Mutating a minibinder against a Larkinella DNRLRE domain-containing protein

The target is a DNRLRE domain-containing protein from Larkinella.

Target sequence: MKCFFKLTTIVLALSLQACMQDHLPITHLVLQPDAAKGQDALFSNGSPNAKYGNEEDLFFSAVHTEKPVPLDPISRSVVQFDLGSIPENSTIQQAYIYLYFNPTSPYRYPGYPGHIGDNAFFIQRTTSLWDESTVTWNTQPQSTTVNQVAVPAATSPTQDYVIDVTKLVQDMVDNKATSYGFFMRHQLEELFKVTFIASSDHPNAALHPKLEINYIAK

Starting binder sequence: DFDFDKDDEEVEKLDKEEVKEGVEYFFKRFGMDIKVKNNSDDDDEVDITFDMNDDGKDSTKEVTISFEDLKELLKELLSLLRKYRNR

Modelled complex:
Amino acid sequence: MKCFFKLTTIVLALSLQACMQDHLPITHLVLQPDAAKGQDALFSNGSPNAKYGNEEDLFFSAVHTEKPVPLDPISRSVVQFDLGSIPENSTIQQAYIYLYFNPTSPYRYPGYPGHIGDNAFFIQRTTSLWDESTVTWNTQPQSTTVNQVAVPAATSPTQDYVIDVTKLVQDMVDNKATSYGFFMRHQLEELFKVTFIASSDHPNAALHPKLEINYIAK
Amino acid sequence: DFDFDKDDEEVEKLDKEEVKEGVEYFFKRFGMDIKVKNNSDDDDEVDITFDMNDDGKDSTKEVTISFEDLKELLKELLSLLRKYRNR
């Protein structure tokens, strides 16, 4: 009885060990940097040398006006996260970016609740170097459409966004030398649309851009 | 703060400085800094100055319009905003 009980215990322990060895560990990484570590900026062709990297907003927009002359002002936004802790050759299981509506944006029209127009947008991988303190429309980084995510137009004027960016983050890990975060622009940069997102400079830290990653290190 | 919920009759009652402010603040909400200055040669006119980048080329544009045309511009901008506010 005693030897049979000990043998059964050893077999069960070895079976648990073998099961654990067959199970690749998933690492959970959450990045929600503050102003000191965050890198995000907006830029506009209507102020092509202006620097907006310290703004509480990451808005992007498009409008067409006929007067005083025909104008097509456009703004776009960029955000990046430090992926340096993810080992080379890691497999990204899931990645989600969280972008929060900025309820205190100074760019909102008083009396208007938030997002404007048919504001469907793209999230793309940014492929050239930029810095939030110096980037302008004229120095805006390049992006790629490869694995870009199409985000449908908001159904609420104060909508937050949780977007599957798994393939984009995998591309960033696979191409670290040509990856500089996310680039956001409207799918159609025309008519009248605005998307309001809080930046990492926002006084409410809960609204900072957040990236959640599950990966397997190799 | 400029009240962007004005109708055309309310805009007609605005003075010159209020109309200039409304137009400047409308564009500022898109990250576009324009300046509306009184024309030095004609008190009934304004000069609007703005910078653009069109297809990779910077330009500075200036246009001179009457104050009445500036009021019509403001009405059109507010109408545009109303058109898209309910999306």

All structures and binding outcomes described here are computed predictions, and none has been tested by experiment.

The first candidate changes the binder's phenylalanine 27 to tyrosine, with essentially no predicted effect on affinity. In the second helix, Phe27 packs against the target's Thr65, whereas the tyrosine lies against Leu71 and Pro73. Small gains and losses elsewhere accompany this exchange and appear to cancel. The starting design remains the template, the best design so far, on which each candidate is built and against which it is judged.

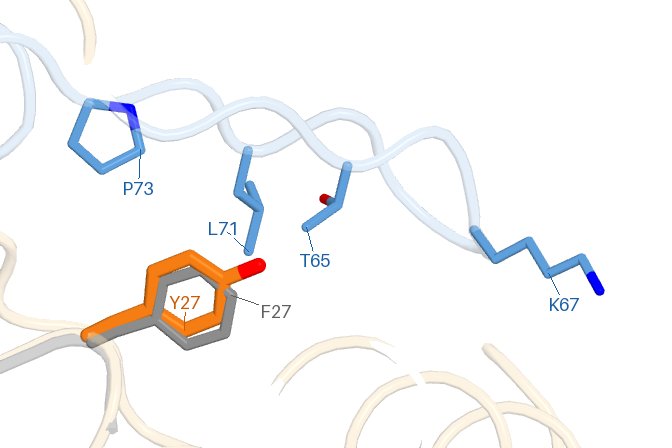
Phenylalanine 27 to tyrosine, with the old side chain in gray, the new one in orange, and target residues Thr65, Lys67, Leu71 and Pro73 in blue. Only one of the repeated predictions is pictured each time, with dashes for its possible hydrogen bonds; the description keeps to bonds found in a majority of the models.

Mutating asparagine 53 to alanine is expected to enhance affinity. This residue, in the binder's second strand, forms a backbone-to-backbone hydrogen bond with the target's Asn45. Alanine keeps that bond and the packing on Pro48, gives up Trp137 and a hydrogen bond to Asn138, and now packs on Asn45. A methyl group may fit more easily here, and it avoids the cost of stripping water from an amide. This candidate becomes the template.

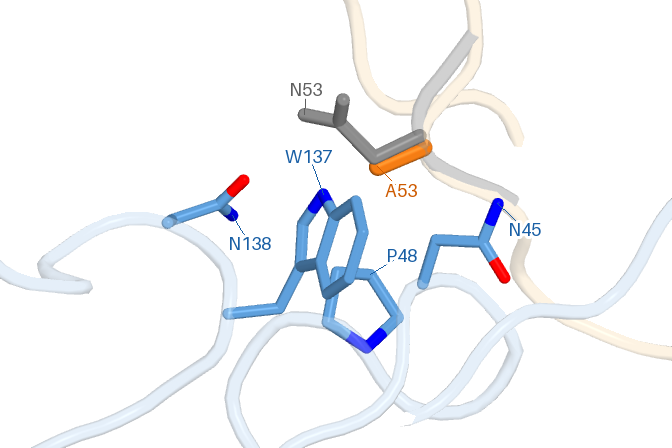
Asparagine 53 to alanine, beside target residues Asn45, Pro48, Trp137 and Asn138.

Changing glutamate 76 to glutamine leaves predicted affinity about level. Glu76, in the third helix, forms a salt bridge with the target's Lys67. The neutral glutamine instead packs on Thr65 and hydrogen bonds to the backbone of Glu66 and Lys67, which suggests that other polar contacts can substitute for the charge pair. The template is unchanged.

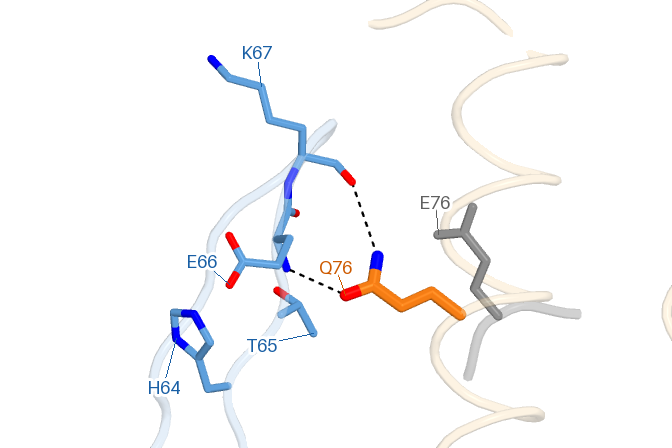
Glutamate 76 to glutamine, with target residues Thr65, Glu66 and Lys67.

For glutamate 76 to aspartate, the predicted effect is negative. Aspartate retains the charge but is one methylene shorter, and it makes no lasting contact with the target's Lys67 or any other residue. Taken with the glutamine result, this implies that reach matters more than negative charge here. The mutation is dropped.

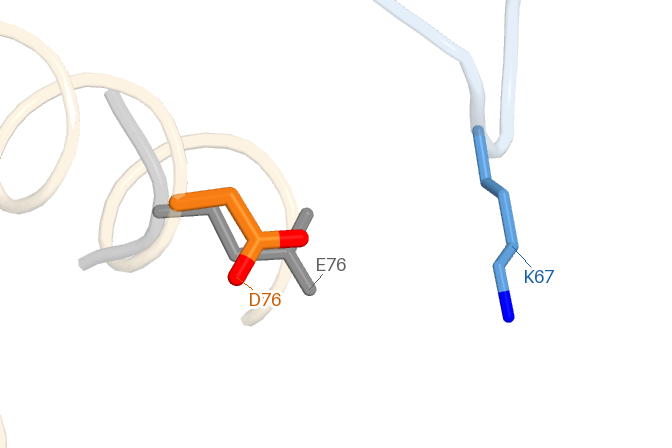
Glutamate 76 to aspartate, shown with the target's Lys67.

Three mutations in the third helix, glutamate 76 to lysine, leucine 78 to tyrosine and leucine 80 to phenylalanine, are together expected to reduce affinity. Lys76 only grazes the target's Glu66 and Lys67, and Tyr78 loses the leucine's faint contact with Tyr112. Phe80 packs on the target's Phe192 as leucine does. Replacing a salt bridge with neighboring positive charges is a plausible cause, but the mutations cannot be judged separately. None is kept.

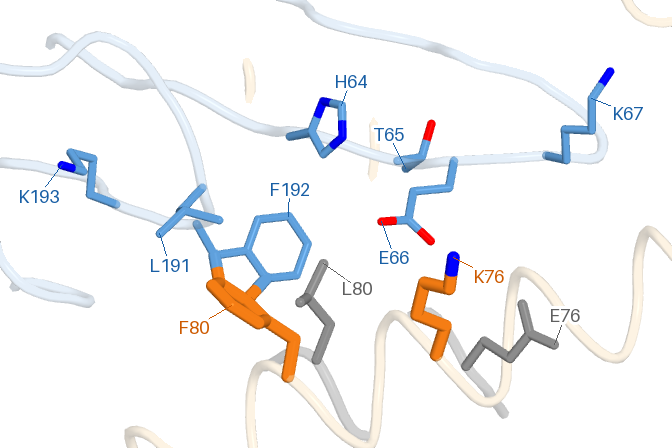
Leucine 80 to phenylalanine and glutamate 76 to lysine, near target residues Glu66, Lys67, Leu191 and Phe192.

The predicted effect of combining phenylalanine 30 to methionine with aspartate 51 to arginine is positive. Phe30, at the end of the second helix, packs on the target's Ser61, Val63, Tyr109, Phe192 and Val194. Methionine trades Tyr109 for Ala62 and keeps the rest, and its flexible chain may follow this largely hydrophobic surface better than a rigid ring. In the second strand, Arg51 rests on the target's Pro48 just as aspartate does. Either mutation could be responsible, and both enter the template.

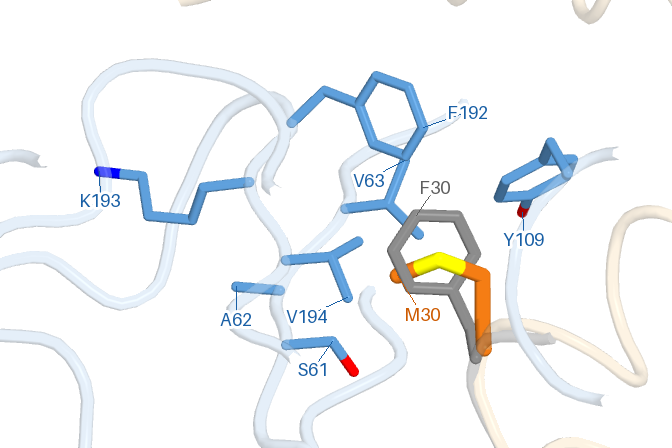
Phenylalanine 30 to methionine, among target residues Ser61, Ala62, Val63, Tyr109, Phe192 and Val194.

The next candidate carries arginine 29 to isoleucine, alanine 53 to serine and isoleucine 65 to alanine, and its predicted affinity falls. In the second helix, Ile29 preserves packing on the target's Tyr107 and Tyr109 but lacks arginine's hydrogen bond to the Arg108 backbone. Ser53 restores a hydrogen bond to the target's Asn138 while losing the packing on Asn45. Ala65, in the third strand, still touches the target's Pro68, though with a smaller side chain. The loss cannot be assigned to any one mutation, and the template stands.

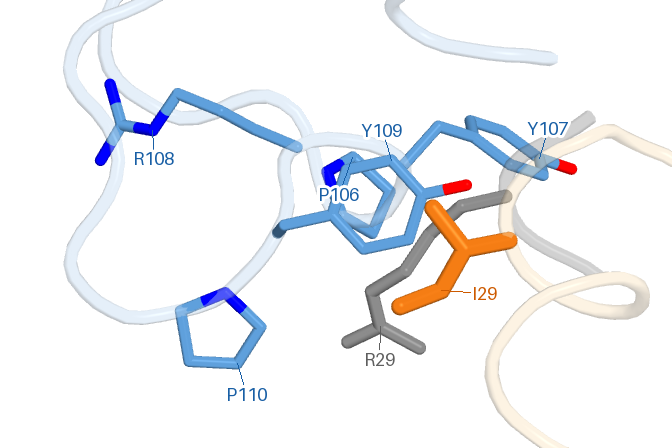
Arginine 29 to isoleucine, with target residues Tyr107, Arg108 and Tyr109.

On its own, isoleucine 65 to tyrosine is expected to reduce affinity. The ring keeps the contact with the target's Pro68 and adds Val69. Elsewhere, some contacts appear, but the binder's Gly31 loses its hydrogen bond to the target's Ser44, and the binder's Met52 and Ala53 lose packing on Asn45 and Pro48, respectively. The bulkier residue may shift the binder at the expense of these contacts, and Ile65 is retained.

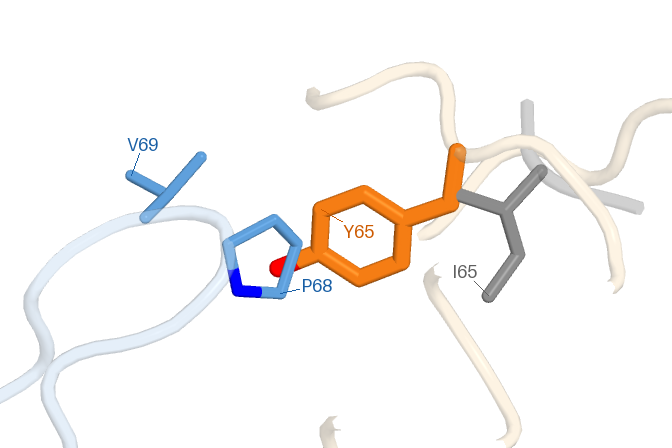
Isoleucine 65 to tyrosine, next to target residues Pro68 and Val69.

Pairing alanine 53 to histidine with arginine 85 to tyrosine has a negative predicted effect. His53 reaches the target's Trp137 and Asn138, as the original asparagine does, and no longer packs on Asn45. In the binder's C-terminal loop, Tyr85 extends arginine's contact with the target's Tyr112 to Pro113 and Pro157. The broader contacts do not explain the decline, although it is consistent with a preference for alanine at position 53. Neither mutation is carried forward.

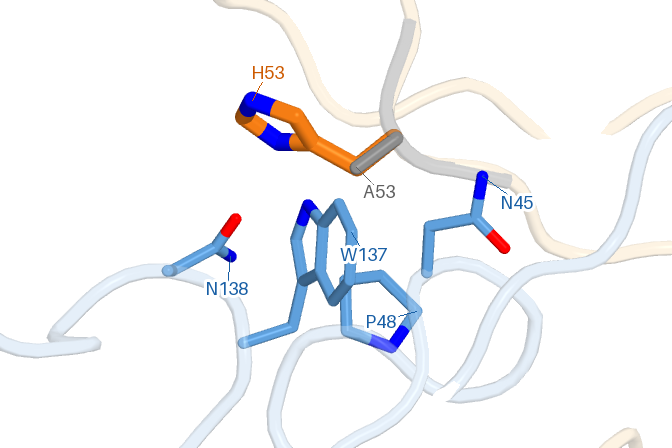
Alanine 53 to histidine, with target residues Asn45, Pro48, Trp137 and Asn138.

Methionine 32 to phenylalanine is also expected to reduce affinity. Both side chains pack on the target's Gly46, Leu71 and Pro73 from the loop after the second helix. With the ring present, hydrogen bonds rearrange: the binder's Arg29 and Met30 gain bonds, while its Gly31 and Asp58 lose theirs to the target's Tyr52 and Asn49, respectively. The site may need methionine's flexibility, and Met32 stays.

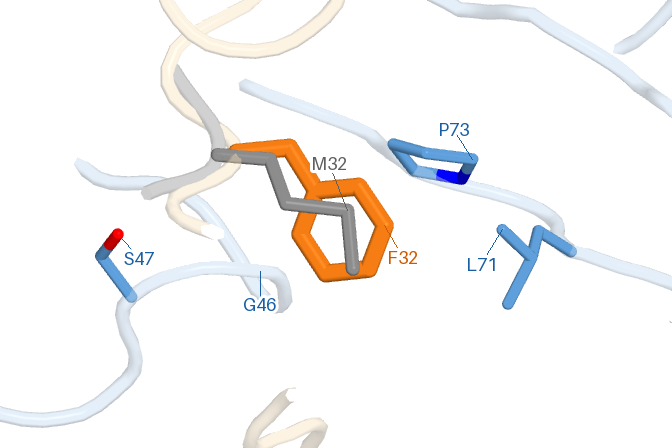
Methionine 32 to phenylalanine, against target residues Gly46, Leu71 and Pro73.

With phenylalanine 50 to isoleucine, predicted affinity hardly changes. Either residue packs on the target's Leu71 from the second strand, so a hydrophobic group appears sufficient without an aromatic ring. The salt bridge from the binder's Glu76 to the target's Lys67, absent in the current template, reappears without a net benefit. The template keeps Phe50.

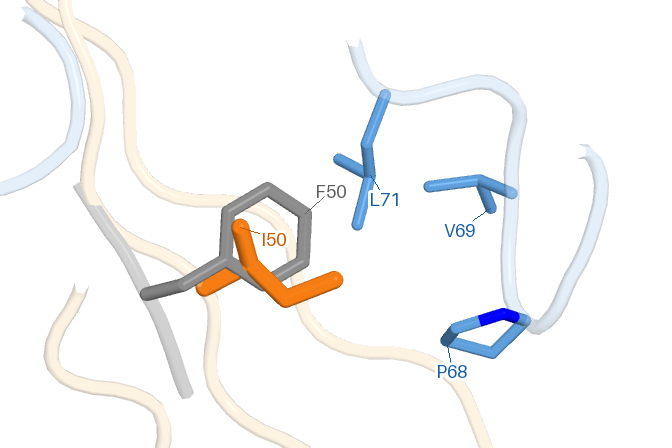
Phenylalanine 50 to isoleucine, near target residues Pro68, Val69 and Leu71.

Arginine 29 to tryptophan is expected to reduce affinity sharply. Arginine lies against the target's Tyr107 and Tyr109 and hydrogen bonds to the Arg108 backbone. With tryptophan, no reliable bound arrangement is predicted, so there are no new contacts to compare. The broad, rigid indole may be too large for this site, but that remains a conjecture. The candidate is set aside.

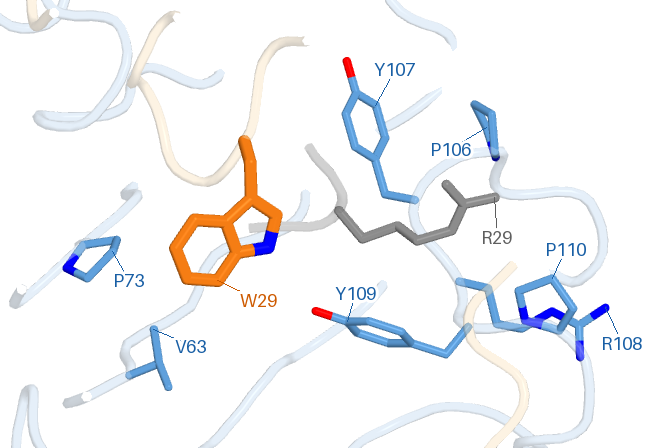
Arginine 29 to tryptophan, laid onto the earlier design's pose near target residues Tyr107, Arg108, Tyr109 and Pro110.

The predicted effect of aspartate 58 to histidine is strongly negative. From the third strand, Asp58 packs on the target's Pro48 and hydrogen bonds to Asn49 and Asn138. Histidine keeps Pro48 and Asn138 but loses Asn49, and the binder's Met52 moves off the target's Asn45 to touch Leu71. A compact carboxylate probably suits these amide groups better than an imidazole does, although the contact changes seem modest for so large a decline. Asp58 remains.

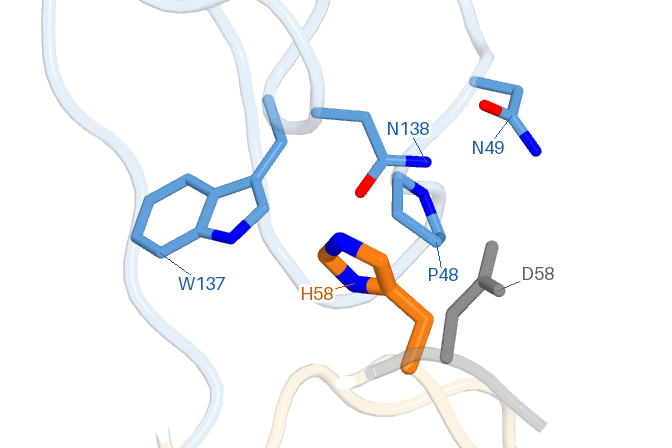
Aspartate 58 to histidine, with target residues Pro48, Asn49 and Asn138.

Glycine 31 to alanine is expected to enhance affinity. Just beyond the second helix, the glycine backbone hydrogen bonds to the target's Ser44, Ser47 and Tyr52. Alanine keeps the bonds to the serines and replaces the one to Tyr52 with packing on Tyr52 and Phe59. Its methyl group probably fills a small space beside these rings and may also steady the loop. The mutation joins the template.

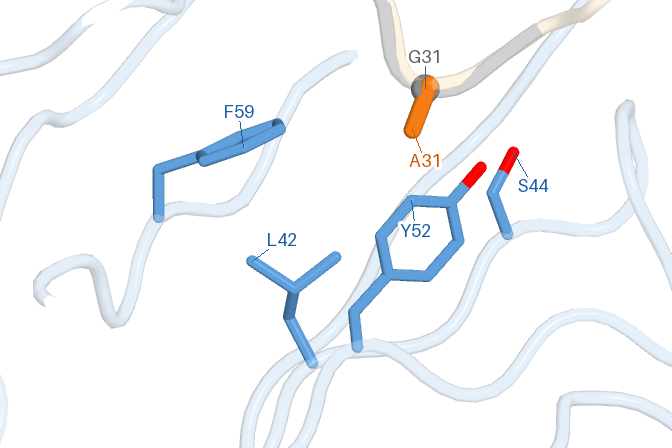
Glycine 31 to alanine, among target residues Leu42, Ser44, Tyr52 and Phe59.

Introducing phenylalanine 50 to tyrosine, leucine 73 to tyrosine and asparagine 86 to valine together gives a positive predicted effect. Tyr50 keeps the template's contacts with the target's Val69 and Leu71. In the third helix, Leu73 packs on the target's Thr65 and Pro68, while tyrosine also covers Lys67 and Val69 and hydrogen bonds to Thr65 and the Val69 backbone. A ring bearing a hydroxyl seems well matched to this partly polar loop.

Near the binder's C terminus, Asn86 has no stable partner, whereas valine packs on the target's His115, Ile116, Gly117, Ser156 and Pro157. The new contacts make positions 73 and 86 the likelier contributors, but neither is tested alone. All three mutations pass into the template.

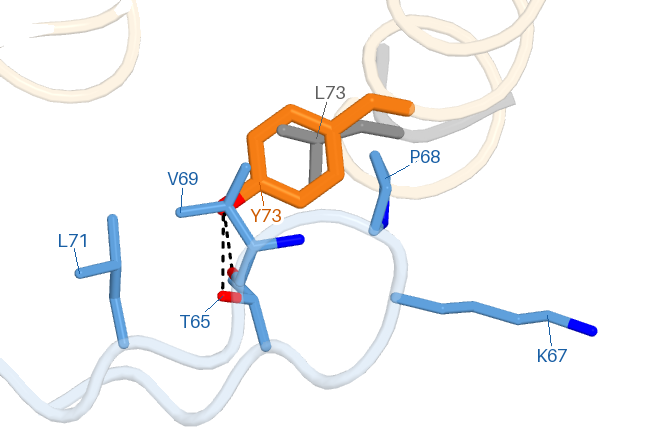
Leucine 73 to tyrosine, along target residues Thr65, Lys67, Pro68 and Val69.

Arginine 29 to leucine is predicted to be roughly neutral. Leucine packs on the target's Tyr107 and Tyr109, but loses Pro110 and the hydrogen bond to the Arg108 backbone, and the binder's Met30 loses contact with the target's Val194. Neither arginine's charge nor its hydrogen bond therefore appears essential in this template, which stays as it is.

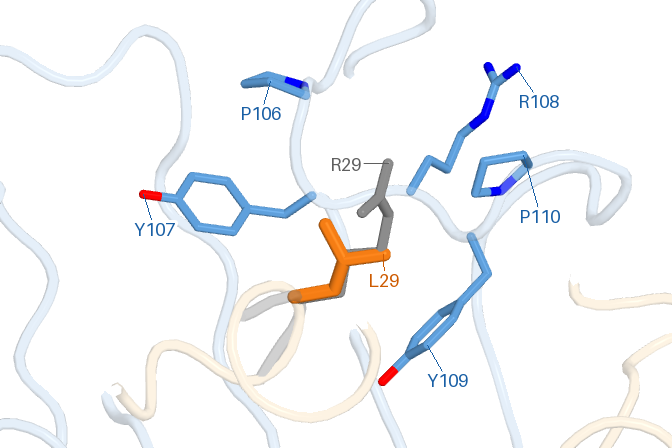
Arginine 29 to leucine, beside target residues Tyr107, Arg108, Tyr109 and Pro110.

Arginine 29 to phenylalanine, combined with aspartate 69 to isoleucine, is expected to reduce affinity. Phe29 keeps the packing on the target's Tyr107, Tyr109 and Pro110 and adds Pro106, but loses the bond to Arg108. The binder's Phe26 also parts from the target's Val63. In the third helix, Ile69 touches the target's Pro68 as aspartate does. Given the tryptophan result, an aromatic ring at position 29 is suspect, though Ile69 may contribute. Both mutations are discarded.

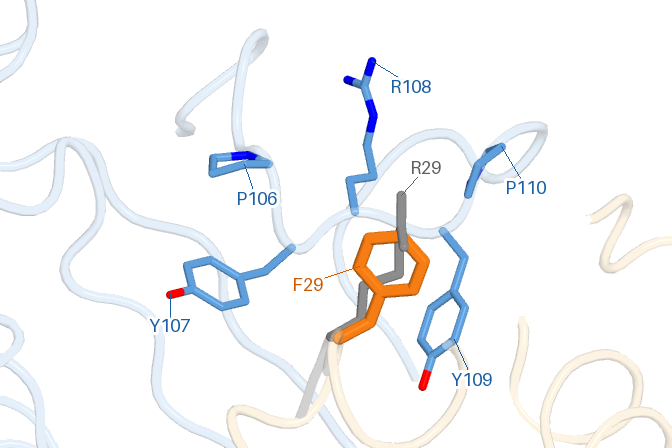
Arginine 29 to phenylalanine, with target residues Pro106, Tyr107, Tyr109 and Pro110.

The best design overall is thus the template carrying Met30, Ala31, Tyr50, Arg51, Ala53, Tyr73 and Val86. Its interface is modelled with confidence, and its predicted affinity is far better than that of the starting design.

Final binder sequence: DFDFDKDDEEVEKLDKEEVKEGVEYFFKRMAMDIKVKNNSDDDDEVDITYRMADDGKDSTKEVTISFEDLKEYLKELLSLLRKYRVR

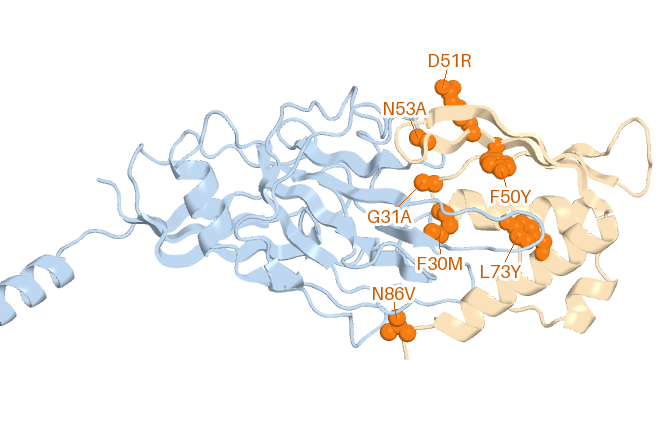
The whole final complex, with the target in pale blue, the binder in pale orange and side chains that differ from the start as orange spheres.

The predictions favor a binder that covers the target's Val63, Tyr109 and Phe192 region with hydrophobic side chains, supplied here by Phe26, Met30, Leu80, Leu81 and Tyr84. Alanine is preferred at binder positions 31 and 53, where a small side chain adds packing while the backbone bonds to the target's Ser44, Ser47 and Asn45. Flexible methionine suits position 32, and aspartate suits position 58, opposite the target's Pro48 and Asn138. The target's loop from Thr65 to Leu71 accepts a hydrophobic or aromatic residue at binder position 50, isoleucine at 65 and tyrosine at 73, while Val86 extends the interface toward the target's Ile116 and Pro157. Support for Met30, Tyr50, Arg51, Tyr73 and Val86 comes only from combined mutations.

Binder position 29 takes arginine or leucine, and position 76 takes glutamate or glutamine. The predictions argue most strongly against tryptophan at 29 and histidine at 58, and also against phenylalanine at 32, tyrosine at 65 and the shorter aspartate at 76. On this target, they favor side chains sized to their sites, since a larger residue can touch more of the surface and still lower the expected affinity.